# Fitting an antibody to UPF0102 protein DC094_02345

The surface this antibody covers consists of a helix bearing basic, polar and hydrophobic side chains, the loop and strand that follow it, and a neighbouring loop. It belongs to UPF0102 protein DC094_02345 from Pelagibaculum spongiae. All structures here are computed, so read every effect on binding as a prediction rather than a measurement.

Target sequence: MEHFSSLRLWQKKERQAERFLIEQGLKLLGRNFHCKHGEIDLIMKDRQTLVFVEVRYRNNSRHGSPAASVSPSKQNKIRKSAQIYLQRYVHRNSMEPRCRFDVISLQPGKTNWLPGAF

Starting antibody Fv: VH: QVHLVQSGSELKKPGASVKVSCKASGYNVSQLVIKWVRQAPGQGLEWMGWIDMEDSETAYAQGFTGRFVFSLDTSVDTAFLEISSLKTEDTGIYYCATPKVTLDPRQQRATITKDVWGRGTLVTVSS VL: QSVLTQPPSASGTPGQSVNISCSGSSSNIGISNVYWYQQLPGTAPKLLIYRNKDRASGVPDRFSGSKSDTSASLAISGLRSEDEADYYCATWDVSIEEELFGGGTKLTVL

Backbone model:
């Protein structure tokens, strides 16, 4: 019998988002990037664009705009975390890439992908 | 804000070793890439390579693949340059530096907008 | 072939303009961003220009950069005595995977 913690359930949902994006043609660069400003759930590459992904899980969908629920404060933490990731990326690859912030909203039986959500 | 503080001047004899330190302070310094740059007396700047403070991966310029070793002590956020079997030609100022990347919100593009440099460490090798 | 070429010296009188050239190749300036550094005597280099033409924070607008094909140029207008320094171009070379600096240009303001 398998026992799941909240962390293990979140990891499964995050992997669901990851697989979905890979099926859309994106390439995985990293998972769960952490720094003092916050963390980034997934880092993907869409051709030459770096894509920083916030994965959200929602148990209900009674509100009209799930992607709009990423607060300005959370958006700022994600942007600052992306800048830290980019220190290493730009230096090691000698590129100044375009960047995009996506949201994946997961619901039972549904995956909503919002490219460039913020 | 990131700051790089380098160790003081060194006076050495040929054949000795020296270890120059570069202490990083500020936010998320364990995730920086530190580059090393040499400047011999009256000469220009020479890129020596880099070390990644997170995973210790290194790269060395072709001319610096022998007696020059980059290392880390992550417990104190410090990068090191060690030079063994010192020669008089190793005399110069050794700088550590790290680029500052910002995300341009209008273009959604990463851009290096400034560097952070240490003050340099003078290493003098004379008999 | 892996060296960025700058004139070893340049000079001008206060109020005049000067250009400092930087020549490279298709594996460096031709494909990578060019950066310009100012080094005052006894100090560490300071970034002046990034991404070929953009001024770093606090850099006066009399400094400007440009890039065409495999060459870059730093222009300094309205020369002042405090502009007397060494100037270096820098870029990444993708073929040898190294950062290259130019040989440096000593600017004298007469």
């Amino acid at each position: 019998m398998e026992h799941f913690s909240s962390l293990r359930l979140w990891q499964k949902k995050e992997r669901q988002a990851e697989r979905f994006l890979i099926e859309q043609g994106l390439k995985l660069l990293g998972r769960n990037f952490h720094c003092k400003h916050g963390e980034i759930d997934l880092i993907m590459k869409d051709r030459q664009t770096l894509v920083f992904v916030e994965v959200r899980y929602r148990n209900n969908s009674r509100h009209g705009s799930p992607a709009a629920s990423v607060s300005p404060s959370k958006q700022n933490k994600i942007r600052k975390s992306a800048q830290i990731y980019l220190q290493r990326y730009v230096h090691r690859n000698s590129m100044e890439p375009r960047c995009r912030f996506d949201v994946i909203s997961l619901q039972p039986g549904k995956t909503n992908w919002l490219p460039g959500a913020f | 804000q990131v700051h790089l503080v380098q160790s003081g001047s060194e006076l050495k004899k040929p054949g000795a070793s020296v270890k120059v330190s570069c202490k990083a302070s500020g936010y998320n310094v364990s995730q920086l890439v530190i580059k090393w740059v040499r400047q011999a007396p009256g000469q220009g700047l020479e890129w020596m390579g880099w070390i990644d403070m997170e995973d210790s991966e290194t790269a060395y310029a072709q001319g610096f693949t022998g007696r020059f070793v980059f290392s880390l002590d992550t417990s104190v956020d410090t990068a090191f340059l060690e030079i063994s079997s010192l020669k008089t030609e190793d005399t110069g100022i050794y700088y550590c530096a790290t680029p500052k990347v910002t995300l341009d919100p209008r273009q959604q593009r990463a851009t290096i907008t400034k560097d952070v440099w240490g003050r340099g460490t003078l290493v003098t090798v004379s008999s | 072939q892996s060296v960025l070429t700058q004139p070893p010296s340049a000079s001008g009188t206060p109020g005049q303009s000067v250009n400092i050239s930087c020549s490279g190749s298709s594996s460096n300036i031709g494909i990578s961003n060019v950066y310009w550094y100012q080094q005052l005597p006894g100090t560490a280099p300071k970034l002046l220009i990034y991404r070929n033409k953009d001024r770093a924070s606090g850099v006066p607008d009399r400094f400007s950069g440009s890039k065409s094909d495999t060459s870059a140029s730093l222009a300094i207008s309205g020369l002042r005595s405090e502009d007397e320094a060494d100037y270096y171009c820098a870029t990444w070379d993708v073929s040898i995977e190294e950062e290259l600096f130019g040989g440096g240009t000593k600017l004298t303001v007469l």

Numbering runs sequentially along each chain, without an antibody numbering scheme. Each design is built from and compared with the reference, the best design so far.

## Design 1

I'm tempted to drop heavy-chain V33F from the panel. Would that mean missing a better binder?

Result: Yes, keep it; it is predicted to bind better. In CDR-H1, valine rests against target R88 and H91. Phenylalanine keeps both and reaches Q87, suggesting that its broad ring covers the helix more fully. Although some packing elsewhere is lost, this becomes the reference.

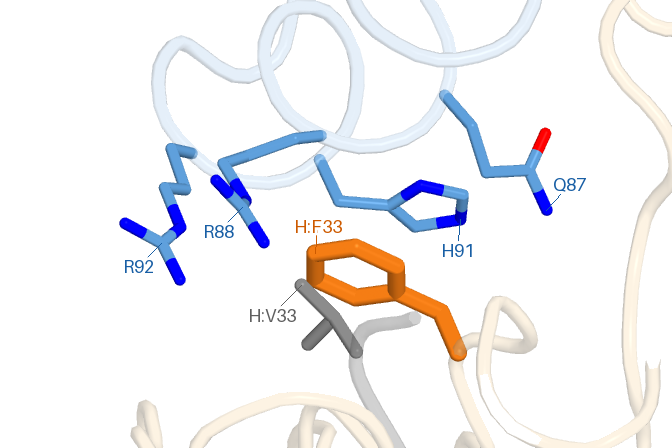
Heavy-chain V33F beside target Q87, R88, H91 and R92, with the old side chain gray, the new one orange and target residues blue. The close-ups each come from a single predicted structure, whose polar contacts are dashed; the text counts only contacts that most of the models share.

## Design 2

Does heavy-chain Q31N+P99S strengthen or weaken the complex?

Result: It strengthens the modelled complex. N31 in CDR-H1 lies against target I84, as glutamine does. In CDR-H3, P99 contacts target H91 and makes a backbone hydrogen bond to Q87, whereas serine only grazes them. Heavy-chain F33 gains contact with target R92. These contacts do not clearly explain the gain or single out either replacement. Both carry forward.

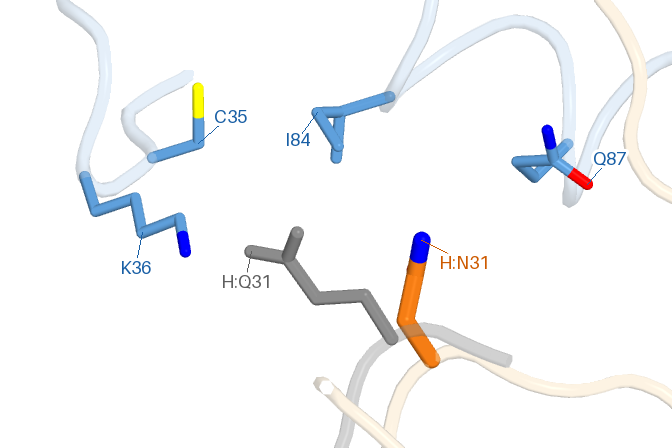
Heavy-chain Q31N with target C35, K36, I84 and Q87.

## Design 3

What is your best estimate: does heavy-chain F33L strengthen, weaken or preserve binding?

Result: It weakens it greatly, by this estimate. Phenylalanine spans target Q87, R88, H91 and R92; with leucine, the antibody cannot be placed reliably. Hydrophobicity alone seems insufficient, perhaps because a flat ring fits better against arginine and histidine. F33 stays.

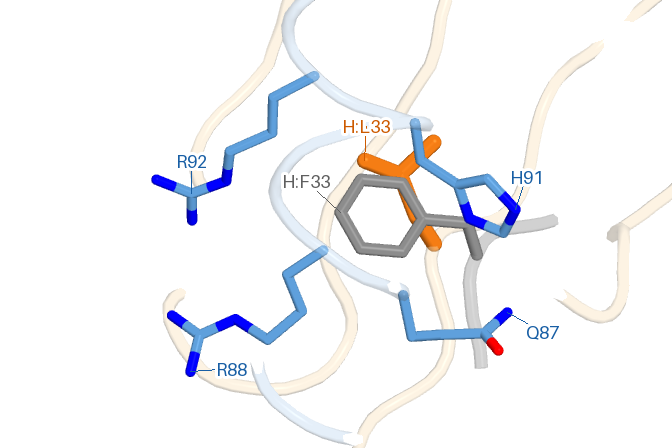
Heavy-chain F33L with target Q87, R88, H91 and R92.

## Design 4

State whether heavy-chain S99G is favourable or unfavourable for binding.

Result: Strongly unfavourable, as predicted. Serine only brushes target Q87 and H91, yet glycine leaves no dependable binding arrangement. Such light contacts do not explain the loss; added flexibility at the base of CDR-H3 might. The reference keeps S99.

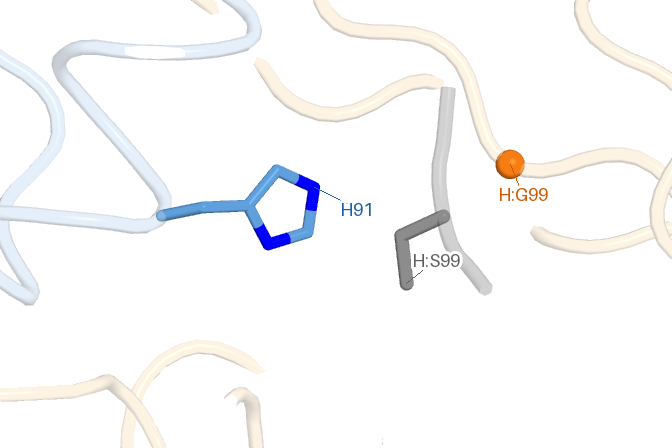
Heavy-chain S99G with target H91.

## Design 5

Could you tell me how binding shifts, if at all, with heavy-chain V101Y + light-chain D93Y+E98I?

Result: Predicted binding shifts sharply downward. V101 in CDR-H3 nestles among target L86, Q87 and V90, its backbone hydrogen-bonded to Q87, while the CDR-L3 acids merely skim target S94. The variant yields no trustworthy complex. Tyrosine may be too bulky for valine's site, but the replacements cannot be separated, and none is kept.

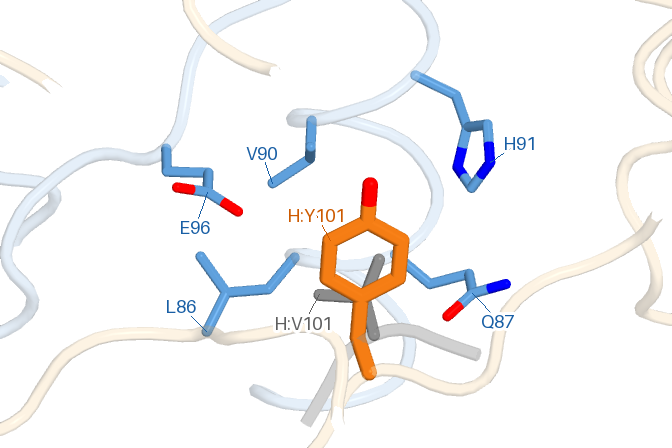
Heavy-chain V101Y with target L86, Q87, V90, H91 and E96.

## Design 6

Please let me know whether heavy-chain A110E tends to improve or spoil binding.

Result: It is expected to spoil it badly. A110 in CDR-H3 sits against target L86 and P97 and shares a backbone hydrogen bond with P97. With glutamate, the antibody docks differently, leaving this residue faintly touching target W113. The original hydrophobic site probably cannot accommodate a longer, charged side chain. A110 stays.

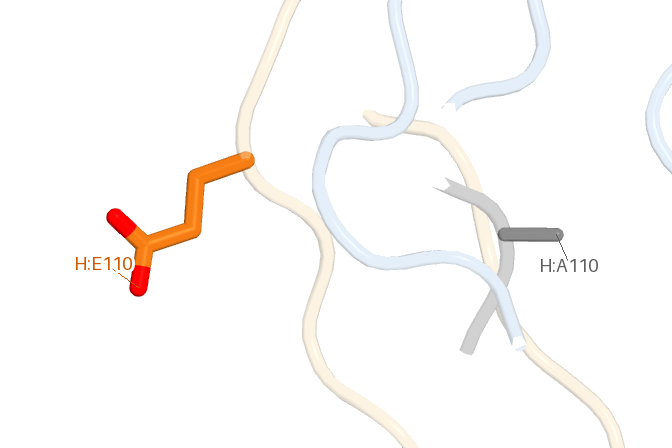
Heavy-chain A110E, with the old binder laid onto the new pose and no target residue close enough to draw.

## Design 7

Would dropping heavy-chain F33V + light-chain E99D from the panel mean missing a better binder?

Result: No, drop it; predicted binding declines steeply. The ring covering target Q87, R88, H91 and R92 is removed, and no reliable placement emerges. Light-chain E99 in CDR-L3 has no lasting target contact, so Design 1 makes the missing ring the likelier cause, though E99D may contribute.

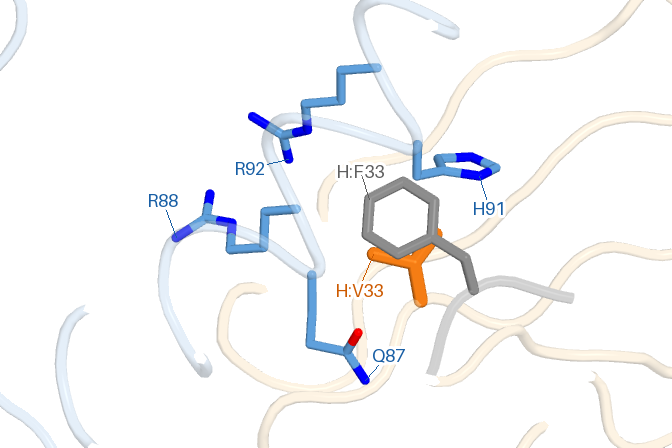
Heavy-chain F33V with target Q87, R88, H91 and R92.

## Design 8

Does heavy-chain N28M+K100I + light-chain D54I strengthen or weaken the complex?

Result: It strengthens it, according to the prediction. In CDR-H1, N28 hardly reaches target K36, whereas the longer, nonpolar methionine lies against K36 and I84. Heavy-chain position 100 still only grazes target Q87, and light-chain position 54 makes no persistent contact either way.

Nearby, heavy-chain Y27 gains packing and a hydrogen bond with target H37, although heavy-chain W50 loses contacts with target H91 and R92. Better seating of CDR-H1 is plausible, but no replacement is isolated. All three enter the reference.

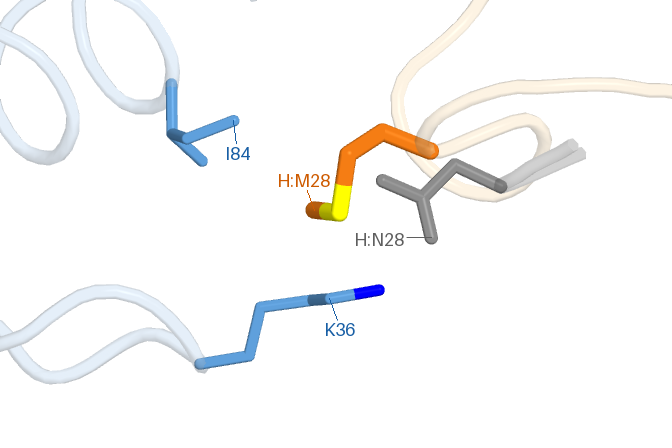
Heavy-chain N28M with target K36 and I84.

## Design 9

Could you estimate whether heavy-chain F33D strengthens, weakens or preserves binding?

Result: It weakens it severely, by this estimate. Aspartate keeps contact with target H91 and forms a salt bridge with R92, but lacks the ring's packing against R88 and R92. Heavy-chain Y27 and M28 also lose contacts. Complementary charge apparently cannot substitute for aromatic surface here, and F33 remains.

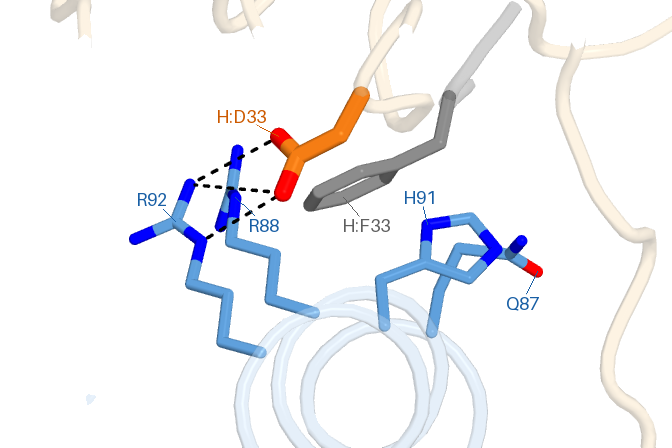
Heavy-chain F33D with target Q87, R88, H91 and R92.

## Design 10

State whether heavy-chain R109Y+T111S is favourable or unfavourable for binding.

Result: Favourable in the model. R109 in CDR-H3 presses a positive charge close to target R98. Tyrosine removes that likely repulsion, hydrogen-bonds to R98 and rests against both P97 and R98. Heavy-chain position 111 only skims target E96 before and after. The contacts point toward tyrosine, but it is not tested alone. Both replacements carry forward.

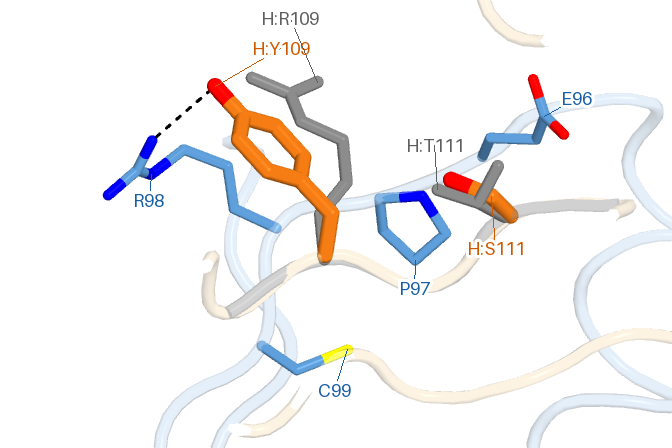
Heavy-chain R109Y+T111S with target E96, P97, R98 and C99.

## Design 11

How does binding shift, if at all, with heavy-chain A110W + light-chain R51H?

Result: Computed binding shifts far downward. Tryptophan keeps alanine's contact with target L86 and backbone bond to P97, and extends to Q83, C99 and F101. In CDR-L2, histidine turns a glancing contact with target E96 into a hydrogen bond.

These gains do not explain the decline. Heavy-chain L103, however, loses its backbone hydrogen bond to target Q83, so tryptophan may be crowding the patch that L103 already fills. The blame cannot be assigned firmly, and neither replacement is kept.

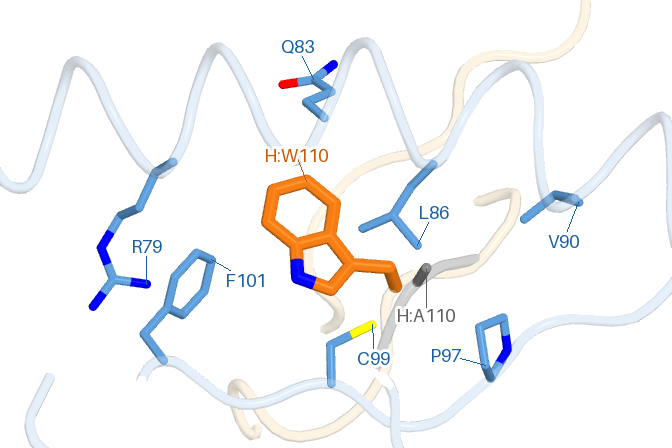
Heavy-chain A110W with target residues including Q83, L86, P97, C99 and F101.

## Design 12

I would appreciate knowing whether heavy-chain D55L tends to improve or spoil binding.

Result: It tends to spoil predicted binding. In CDR-H2, a salt bridge with target R92 gives way to nonpolar contact with R88, and some CDR-H1 contacts disappear. This arginine-rich spot seems to prefer an acidic partner. D55 stays.

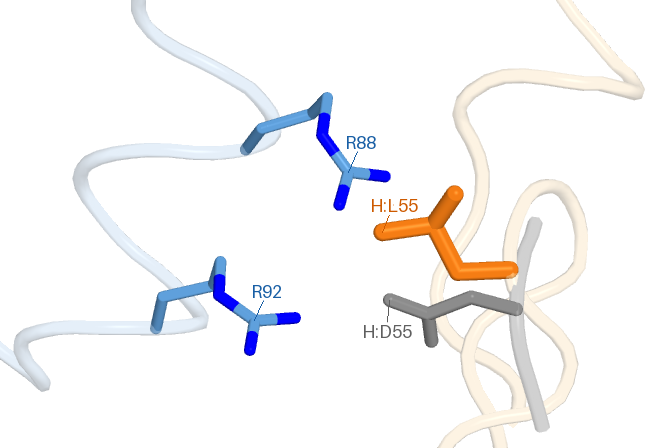
Heavy-chain D55L with target R88 and R92.

## Design 13

If I drop heavy-chain P105L+D115S from the panel, do I miss a better binder?

Result: No, it is expected to bind about the same. In CDR-H3, proline's faint contact with target R79 disappears, and position 115 has no consistent contact in either form. Heavy-chain Y109 loses its hydrogen bond to target R98 without an evident net cost. Both replaced positions appear peripheral, and the reference is unchanged.

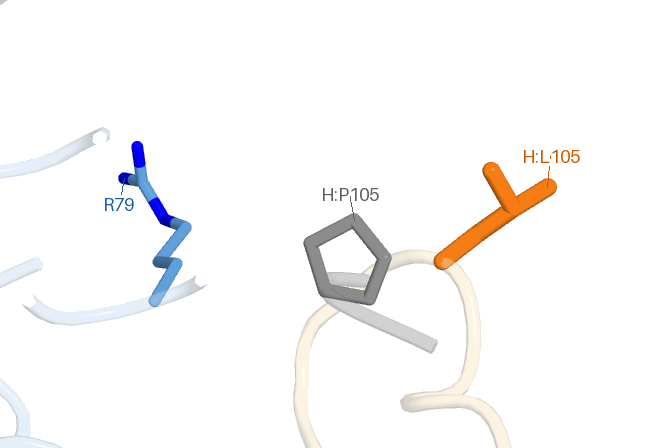
Heavy-chain P105L with target R79.

## Design 14

Does heavy-chain E54V strengthen or weaken the complex?

Result: It weakens the predicted complex. Glutamate in CDR-H2 both lies against target R88 and forms a salt bridge with it; valine retains only the packing. Heavy-chain D55 picks up a bridge to target R88, while several CDR-H1 contacts are lost. The neighbouring acid apparently does not compensate fully, so E54 stays.

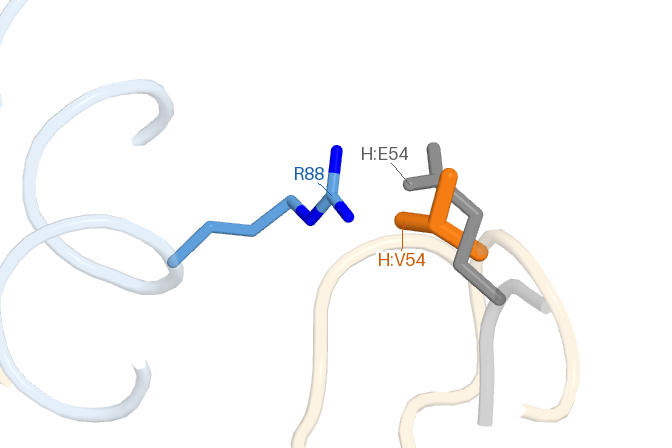
Heavy-chain E54V with target R88.

## What this target wants from a binder

The best overall is Design 10, predicted to bind far better than the start, with a confidently modelled interface. It carries heavy-chain N28M+Q31N+V33F+P99S+K100I+R109Y+T111S + light-chain D54I.

Final sequence: VH: QVHLVQSGSELKKPGASVKVSCKASGYMVSNLFIKWVRQAPGQGLEWMGWIDMEDSETAYAQGFTGRFVFSLDTSVDTAFLEISSLKTEDTGIYYCATSIVTLDPRQQYASITKDVWGRGTLVTVSS VL: QSVLTQPPSASGTPGQSVNISCSGSSSNIGISNVYWYQQLPGTAPKLLIYRNKIRASGVPDRFSGSKSDTSASLAISGLRSEDEADYYCATWDVSIEEELFGGGTKLTVL

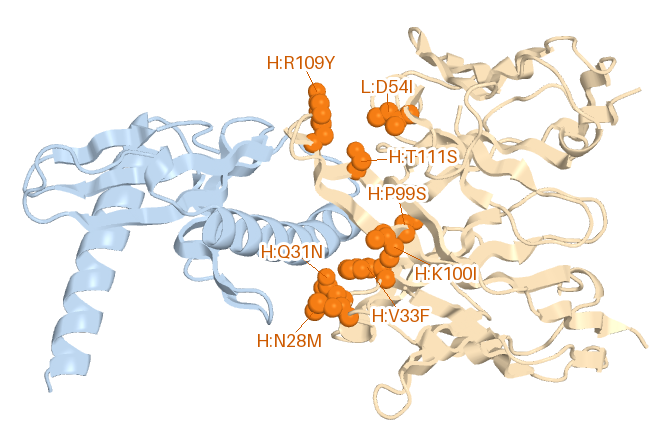
The whole final complex, with the target pale blue, the binder pale orange and side chains that differ from the start as orange spheres.

Against target R88, H91 and R92, the predictions favour an aromatic ring supported by acids. Heavy-chain F33 supplies the ring, while heavy-chain D52, E54, D55 and E57 form salt bridges with the arginines.

Along CDR-H3, they favour closely fitted nonpolar side chains and backbone hydrogen bonds: heavy-chain V101 by target L86 and V90, heavy-chain L103 by target C99 and F101, and a small heavy-chain A110 by target P97. Neutral heavy-chain Y109 beside target R98 and nonpolar heavy-chain M28 beside target K36 and I84 also look suitable, though each arrives with other replacements. Light-chain N33 and Y35, never varied, hydrogen-bond to target E96.

On the heavy chain, the predictions argue against valine, leucine or aspartate at 33, glycine at 99, glutamate at 110, and hydrophobic replacements for the acids at 54 and 55. Less certainly, they also discourage large aromatic side chains at 101 and 110.